The target is a helix-turn-helix transcriptional regulator from Eubacteriales, and the binder is an antibody Fv.

Target sequence: MNVGQVIREKRLAKNMTQQELADRVQITQSMLCQIERGSKIPTILLAWEIAKVLDFELNDYVSEKS

Starting binder, with heavy chain residues marked H: and light chain residues L:, each chain numbered sequentially: VH: EVQLVESGGGLMRPGGSLKLSCAASGFTFSDYLMSWVRQTPEKRLEWVAYILPDEDTTYYADTEKGRFTISRDNAKNTLYLQLSSLKIEDTAMYYCVREDTDTDETDYWGQGTSVTVSS VL: DIKMTQSPSSMYASLGERVTFTCKASQDIIKILSWFQQRPGKSPKTLIYRASNLEDGVPSRFSGSGSGQDYSLTISSLEYEDMGVYFCLQTYGIFDTFGGGTKLELK

A model of the two together, with the target as the first chain:
Amino acid sequence: MNVGQVIREKRLAKNMTQQELADRVQITQSMLCQIERGSKIPTILLAWEIAKVLDFELNDYVSEKS
Amino acid sequence: EVQLVESGGGLMRPGGSLKLSCAASGFTFSDYLMSWVRQTPEKRLEWVAYILPDEDTTYYADTEKGRFTISRDNAKNTLYLQLSSLKIEDTAMYYCVREDTDTDETDYWGQGTSVTVSS
Amino acid sequence: DIKMTQSPSSMYASLGERVTFTCKASQDIIKILSWFQQRPGKSPKTLIYRASNLEDGVPSRFSGSGSGQDYSLTISSLEYEDMGVYFCLQTYGIFDTFGGGTKLELK
Repeated sequence: MNVGQVIREKRLAKNMTQQELADRVQITQSMLCQIERGSKIPTILLAWEIAKVLDFELNDYVSEKS
Repeated sequence: EVQLVESGGGLMRPGGSLKLSCAASGFTFSDYLMSWVRQTPEKRLEWVAYILPDEDTTYYADTEKGRFTISRDNAKNTLYLQLSSLKIEDTAMYYCVREDTDTDETDYWGQGTSVTVSS
Repeated sequence: DIKMTQSPSSMYASLGERVTFTCKASQDIIKILSWFQQRPGKSPKTLIYRASNLEDGVPSRFSGSGSGQDYSLTISSLEYEDMGVYFCLQTYGIFDTFGGGTKLELK
């Protein structure tokens, strides 16, 4: 399980569009789509900005990666 | 009303090339992920490729890699598929398909355009 | 690639029967699964998105359920216009994959 699938799940739970999330973290919608599908891995800084917007802790990502 | 209309199919010999088009209307085309999906004579559905709204980011099924090129022109509301080095197994109905990535809905299919490859 | 396995490959059913089709993913796809109906001679039409959400205009006799790797589509009372082939699709991974389809025929 990668961080992209966690981001996708958390964004869907908030009924937030990809464009809205992408705008808030200053990336393109296409970049976010690729992150959510797992074809691109976000930098740690970007992952923290996304986690802040979606109100989750990156600890969940680290734990599930084990 | 959302409409997707494919065209450009036909009868081809192996090794030939063909360019398919899909004209879109009734929605903001540039907001959507667009896909080509084909249906074989055995009625199986196979994803071929998708292209993101940015017009640059493309993904292909492994079996089509290197032979097909997906493209789009957001100013013309048109999706394209360039088929090259055609094989008999490329015979299928080719569908233009829209995906809303915000809701993960694959919600509209065109009527299809037929490609037949035979010698 | 995420493999989608549909069962059964075909079935016969009578009008008014309750029928259920299944779709199994090779990994957890967090309900990012769509169901489509293809009537004879027509293009596919979307019935269900995100496993359980009914598309507008789809009759309420259709329902979807499931989570993780296991998903199902149910028709509560079969009608004549429901004959055709049913497909599932995952759009969770990098590459999209369809199930092999379930052909529904009148008994």

Every structure, contact and effect on binding described here is a computed prediction; none has been measured.

### Trial 1: H: leucine 52 to methionine

H:Leu52 sits in the second heavy-chain loop, CDR-H2, where it packs on target Ser30, Cys33 and Gln34, all on a helix. The mutation exchanges one hydrophobic side chain for a longer, more flexible one.

Predicted affinity (H: leucine 52 to methionine): a plain decline from the running best, which remains the starting design. In the model, H:Met52 packs only on target Cys33. The likely reason is that the flexible chain fills this small patch less well than the compact, branched leucine.

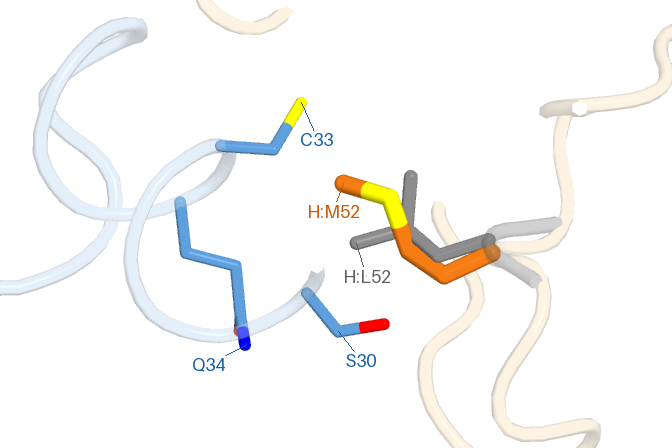
H: leucine 52 to methionine, with the old side chain in gray, the new one in orange and target residues Ser30, Cys33 and Gln34 in blue. In every panel, a dashed line is a polar contact in that particular model; only those that persist from model to model count as bonds in the text.

### Trial 2: L: glycine 93 to asparagine

L:Gly93 lies in CDR-L3. It has no side chain, and its contact is a hydrogen bond from its own backbone to target Arg37. The mutation adds a polar side chain at this point.

With asparagine at L:93, interaction with the target is predicted to be strongly disfavoured, and the running best is unchanged. The model finds no reliable placement for the new residue, so its contacts cannot be described. Perhaps there is little room here for any side chain, but that is only an inference.

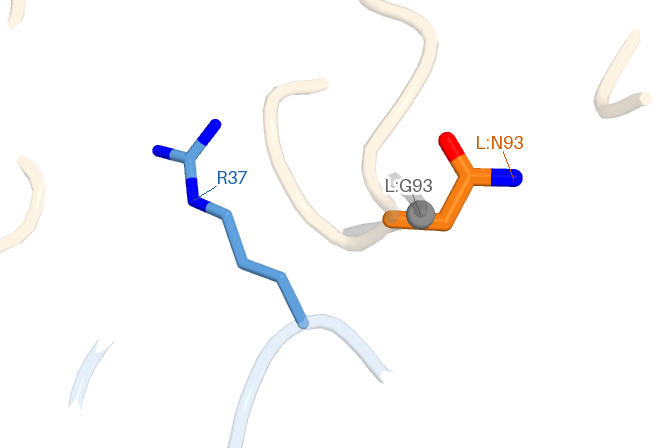
L: glycine 93 to asparagine, with target Arg37.

### Trial 3: H: leucine 52 to tyrosine

This mutation returns to H:Leu52 and its packing on target Ser30, Cys33 and Gln34. Tyrosine is larger, aromatic and carries a hydroxyl group.

The tyrosine variant of the binder is predicted to lose affinity, plainly though not drastically, and is not carried forward. H:Tyr52 still packs on the same three target residues. Elsewhere, H:Thr101 gains packing on target Cys33, while L:Thr91 loses its backbone hydrogen bond to target Arg37. That lost bond may contribute, but the contacts at position 52 itself do not explain the result.

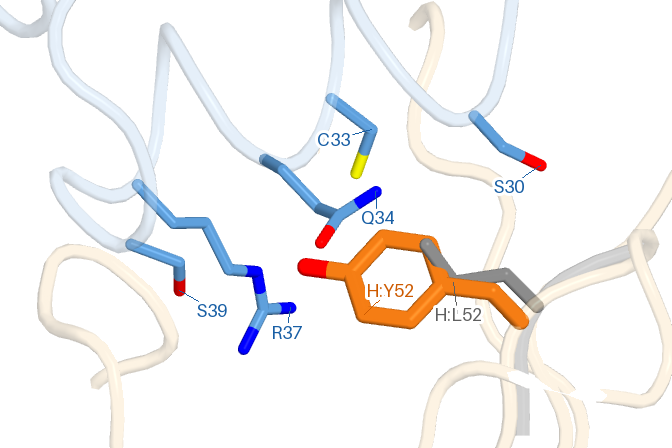
H: leucine 52 to tyrosine, with target Ser30, Cys33, Gln34, Arg37 and Ser39.

### Trial 4: H: aspartate 104 to arginine

H:Asp104, in CDR-H3, forms a salt bridge with target Arg8. The mutation replaces its negative charge with a positive one on a much longer side chain.

Predicted affinity (H: aspartate 104 to arginine): a large decline from the running best, which stands. The model gives no dependable position for H:Arg104. The likely reason is charge: an attraction to target Arg8 becomes a repulsion.

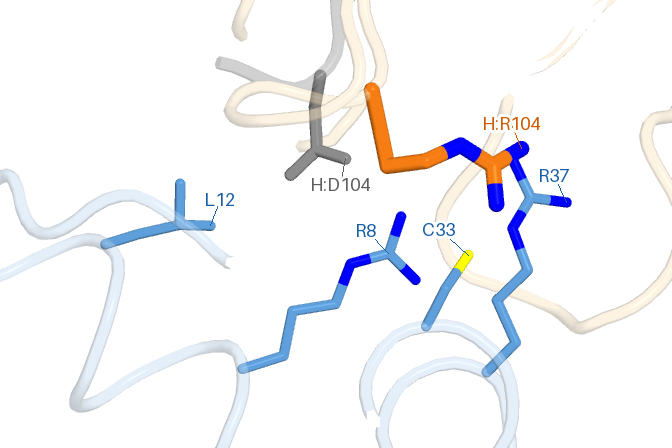
H: aspartate 104 to arginine, with the variant laid onto the earlier design's pose, and target Arg8, Leu12, Cys33 and Arg37.

### Trial 5: L: isoleucine 32 to tyrosine

L:Ile32, in CDR-L1, packs on target Arg8, a hydrophobic side chain lying against a long charged one. Tyrosine brings an aromatic ring and a hydroxyl group in its place.

Under the tyrosine variant, interaction with the target is predicted to be strongly disfavoured, so isoleucine is kept. No trustworthy pose emerges for L:Tyr32. The larger ring may not fit the space that isoleucine occupies.

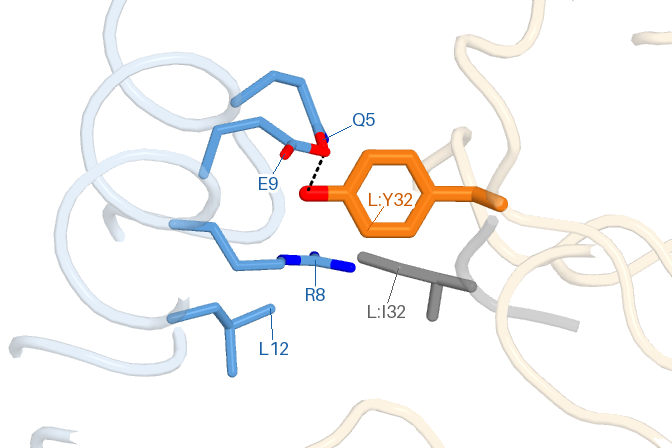
L: isoleucine 32 to tyrosine, with target Gln5, Arg8, Glu9 and Leu12.

### Trial 6: L: threonine 91 to alanine

L:Thr91, in CDR-L3, reaches target Arg8 and Arg37 through backbone hydrogen bonds. The mutation removes the side chain's hydroxyl and methyl groups but leaves a backbone that could, in principle, make the same bonds.

The alanine variant of the binder is predicted to lose a great deal of affinity, and the running best does not change. The new residue has no confidently modelled position. Since the listed contacts come from the backbone, they do not explain why the side chain matters; it may help to hold the loop in shape.

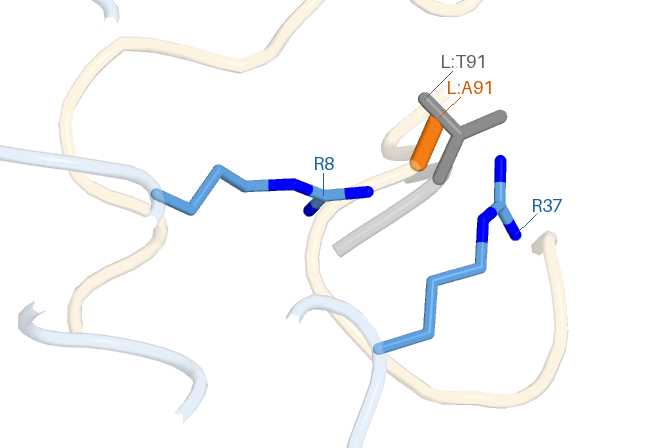
L: threonine 91 to alanine, with target Arg8 and Arg37.

### Trial 7: L: isoleucine 32 to tryptophan and L: arginine 50 to tyrosine

Two mutations are made together. L:Ile32 packs on target Arg8, and L:Arg50, in CDR-L2, packs on target Leu12. Both positions receive aromatic side chains, and the second also loses a positive charge.

Predicted affinity (both mutations together): a large decline from the running best, which is retained. Neither new side chain is placed with confidence. Tryptophan is bulkier even than the tyrosine that fared badly at L:32, so size there may again be a problem, but the pair does not show how much either mutation contributes.

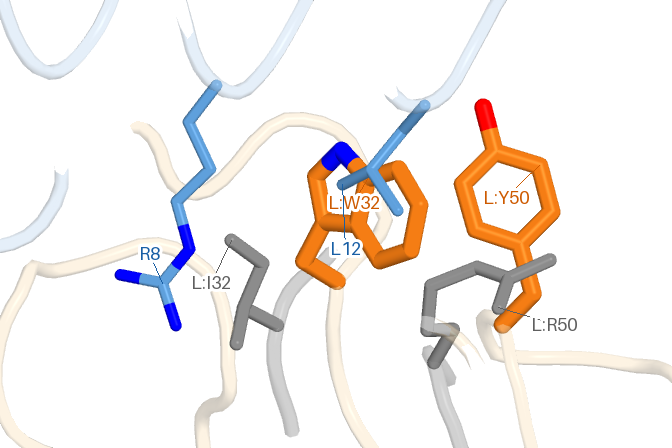
L: isoleucine 32 to tryptophan and L: arginine 50 to tyrosine, with the variant laid onto the earlier design's pose, and target Arg8 and Leu12.

### Trial 8: L: isoleucine 94 to threonine

L:Ile94, in CDR-L3, packs on target Gly38 and Ser39, in a loop just after the helix that carries Arg37. Threonine is smaller and has a hydroxyl group in place of purely hydrophobic bulk.

Under the threonine variant, interaction with the target is predicted to be favoured, a plain gain, and the mutation is carried forward into the running best. L:Thr94 packs on target Ser39 and also hydrogen-bonds to it. In exchange, H:Leu52 loses its packing on target Gln34, and H:Tyr59 its hydrogen bond to Ser39. A polar side chain probably suits polar Ser39 better than isoleucine does.

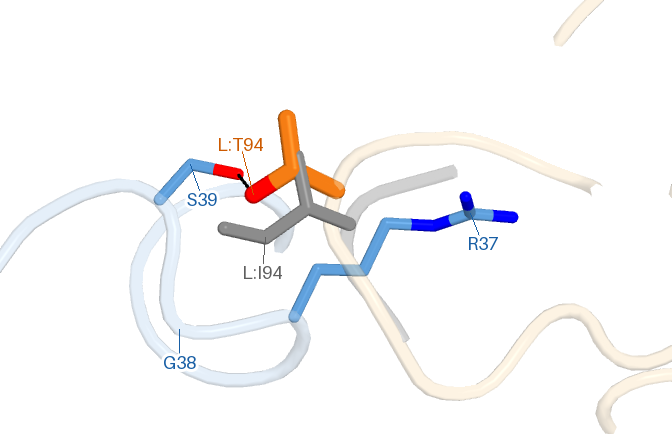
L: isoleucine 94 to threonine, with target Arg37, Gly38 and Ser39.

### Trial 9: L: threonine 91 to serine

In the new running best, L:Thr91 makes a backbone hydrogen bond to target Arg8. Serine keeps the hydroxyl group and drops only the methyl.

The serine variant of the binder is predicted to lose much of its affinity, and threonine stays. The model again leaves this residue without a reliable pose. Alanine and serine both lack threonine's methyl group, so that group may matter, though the contacts do not show how.

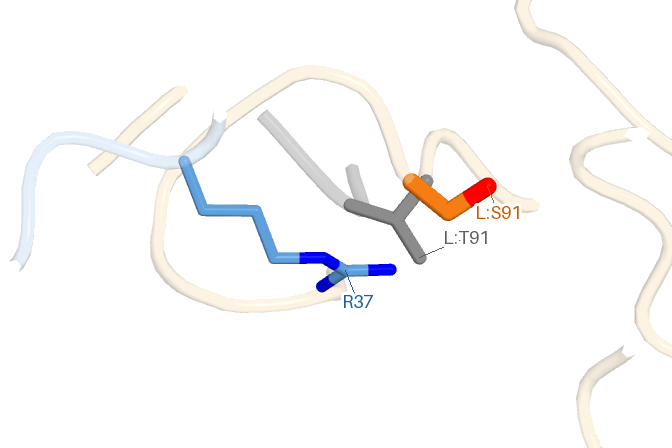
L: threonine 91 to serine, with target Arg37.

### Trial 10: H: leucine 52 to phenylalanine

H:Leu52 now packs on target Ser30 and Cys33. Phenylalanine keeps the hydrophobic character but replaces a branched chain with a flat aromatic ring.

Predicted affinity (H: leucine 52 to phenylalanine): a large decline from the running best, which keeps its leucine. No confident placement is found for H:Phe52. As phenylalanine is fully hydrophobic, polarity is not an obvious cause; the ring's size and shape are likelier ones.

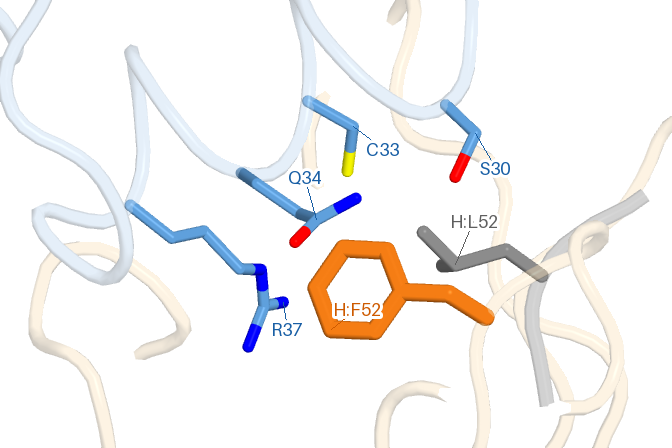
H: leucine 52 to phenylalanine, with target Ser30, Cys33, Gln34 and Arg37.

### Trial 11: H: glutamate 99 to arginine

H:Glu99, in CDR-H3, forms a salt bridge with target Arg37. The mutation reverses its charge.

With arginine at H:99, interaction with the target is predicted to be strongly disfavoured, and the running best stays in place. The new side chain cannot be positioned with confidence. As at H:104, putting a positive charge where a negative one paired with a target arginine probably creates repulsion.

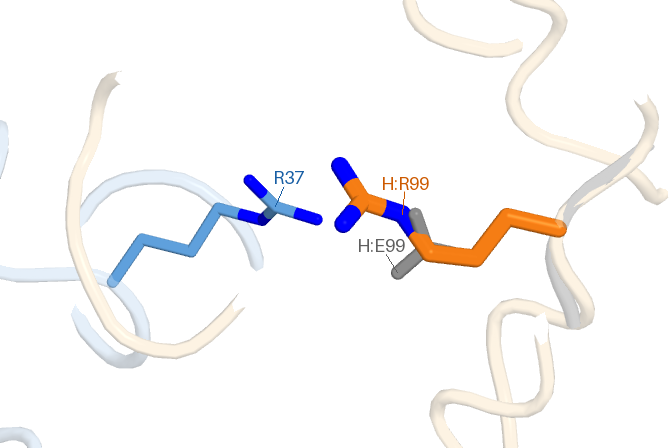
H: glutamate 99 to arginine, with the variant laid onto the earlier design's pose, and target Arg37.

### Trial 12: H: threonine 57 to serine and H: aspartate 102 to serine

H:Thr57, in CDR-H2, packs on target Gln34. H:Asp102, in CDR-H3, makes a backbone hydrogen bond to target Arg11, packs on Thr17, and hydrogen-bonds through its side chain to the backbone of Gln18. The first mutation trims a methyl group; the second removes a negative charge.

The double variant of the binder is predicted to gain affinity, plainly, and both mutations join the running best. H:Ser57 now hydrogen-bonds to target Gln34, while H:Ser102 keeps all the contacts of the aspartate. Nearby contacts shift too: H:Leu52 trades packing on Cys33 for Gln34, H:Tyr59 regains its hydrogen bond to Ser39, and L:Thr94 loses its own. The new bond to Gln34 may help, but this trial cannot divide the credit between the two serines.

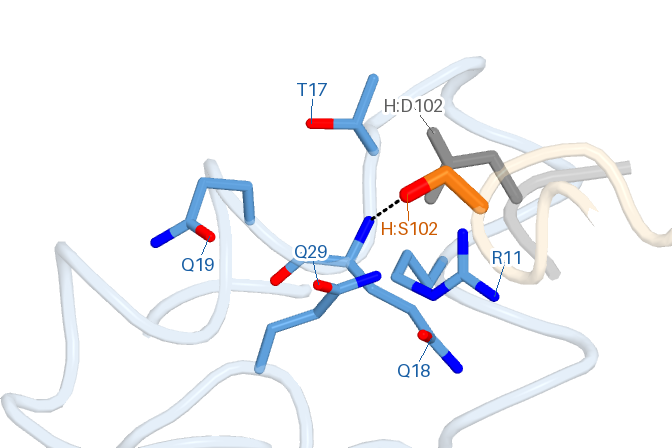
H: aspartate 102 to serine, with target Arg11, Thr17, Gln18, Gln19 and Gln29.

### Trial 13: H: tyrosine 50 to glutamine

H:Tyr50, in CDR-H2, both packs on target Arg37 and hydrogen-bonds to it. Glutamine can still form hydrogen bonds but has no aromatic ring.

Predicted affinity (H: tyrosine 50 to glutamine): a large decline from the running best, which keeps the tyrosine. The model does not settle on a pose for H:Gln50. The loss of the ring, which offers a broad surface to arginine's long side chain, is a likely reason.

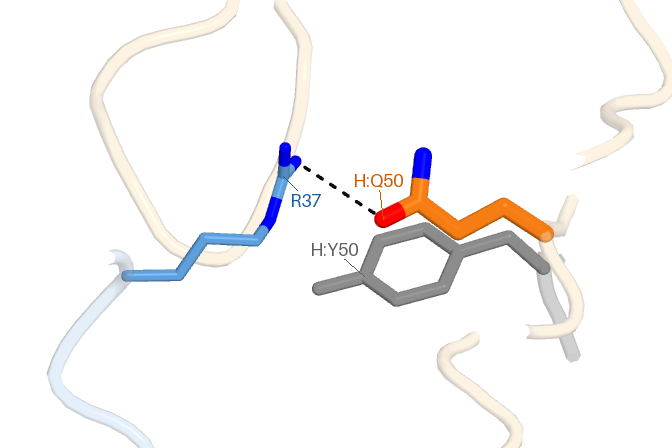
H: tyrosine 50 to glutamine, with target Arg37.

### Trial 14: H: serine 57 to threonine

This mutation restores the original residue at H:57 while H:Ser102 stays, so it tests one half of the earlier pair. H:Ser57 hydrogen-bonds to target Gln34.

Under the threonine variant, interaction with the target is predicted to be disfavoured, by a plain margin, and serine remains. H:Thr57 packs on Gln34 without the hydrogen bond, and H:Tyr59 loses its packing on the same residue. Serine 57 therefore appears to help in its own right, probably through its polar contact with Gln34.

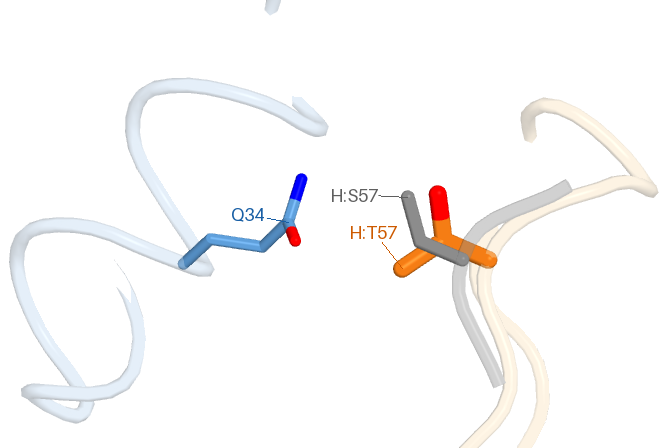
H: serine 57 to threonine, with target Gln34.

### Trial 15: H: glutamate 99 to aspartate

H:Glu99 still holds its salt bridge with target Arg37. Aspartate has the same charge on a side chain one carbon shorter.

The aspartate variant of the binder is predicted to lose affinity, a plain loss rather than a large one, and glutamate is kept. H:Asp99 has only marginal contact with Arg37, and the salt bridge is gone. New contacts elsewhere, a backbone hydrogen bond from H:Asp31 to target Gln29 and packing of H:Asp104 on Leu12, do not make up for it. The shorter side chain probably falls short of Arg37.

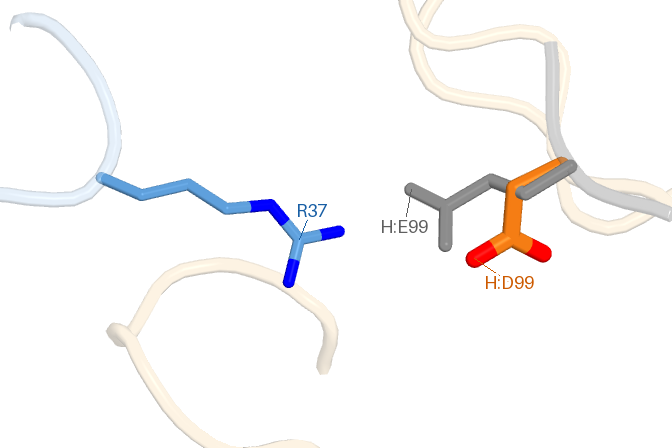
H: glutamate 99 to aspartate, with target Arg37.

### Trial 16: L: tyrosine 92 to valine

L:Tyr92, in CDR-L3, packs on target Gln5, hydrogen-bonds to it, and makes a backbone hydrogen bond to Arg8. Valine is much smaller and cannot hydrogen-bond through its side chain.

Predicted affinity (L: tyrosine 92 to valine): a plain improvement over the running best, and the mutation is carried forward. L:Val92 keeps the packing on Gln5 and the backbone bond to Arg8. L:Ile30 now packs on target Met1 and Gln5, and H:Leu52 on Cys33 again, while H:Tyr59 loses packing on Gln34 and L:Thr91 a backbone bond to Arg37. The smaller side chain may make room for L:Ile30, which would offset the lost hydrogen bond.

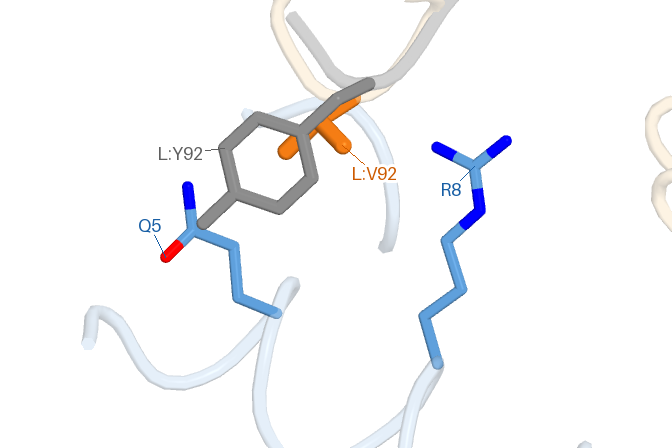
L: tyrosine 92 to valine, with target Gln5 and Arg8.

### The final design

The last running best is the overall best, and it is predicted to bind far better than the starting design. It carries H:Ser57, H:Ser102, L:Val92 and L:Thr94.

Final binder: VH: EVQLVESGGGLMRPGGSLKLSCAASGFTFSDYLMSWVRQTPEKRLEWVAYILPDEDSTYYADTEKGRFTISRDNAKNTLYLQLSSLKIEDTAMYYCVREDTSTDETDYWGQGTSVTVSS VL: DIKMTQSPSSMYASLGERVTFTCKASQDIIKILSWFQQRPGKSPKTLIYRASNLEDGVPSRFSGSGSGQDYSLTISSLEYEDMGVYFCLQTVGTFDTFGGGTKLELK

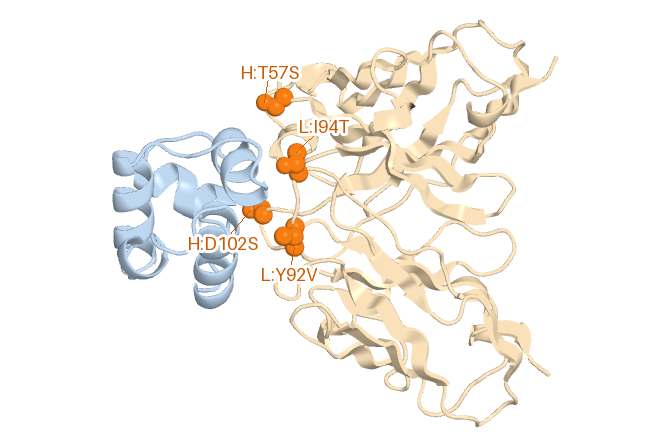
The whole final complex, with the target in pale blue, the binder in pale orange, and the side chains that differ from the start as orange spheres.

### What this target wants from a binder

The predictions favor acids facing the target's arginines. H:Glu99 pairs with Arg37 and H:Asp104 with Arg8; arginine at either position is heavily penalized, and at H:99 even the shorter aspartate falls behind. L:Asp96 also pairs with Arg37, though it was never varied. H:Tyr50 adds an aromatic surface and a hydrogen bond at Arg37, which glutamine does not replace.

Against Ser30, Cys33 and Gln34, the predictions favor leucine at H:52: methionine, tyrosine and phenylalanine all do worse. Small polar residues suit the neighboring polar sites, with serine at H:57 near Gln34 and threonine at L:94 near Ser39 and Arg37. Serine at H:102 is compatible with the gain it arrived with, but its own share is unknown.

In the light chain, the predictions favor isoleucine at L:32 over tyrosine, and probably over tryptophan, which was tried only alongside a change at L:50. They favor valine over tyrosine at L:92, threonine at L:91 for reasons the contacts leave open, and glycine at L:93 over asparagine. The main things to avoid are positive charge facing Arg8 or Arg37, and aromatic bulk at H:52 or L:32.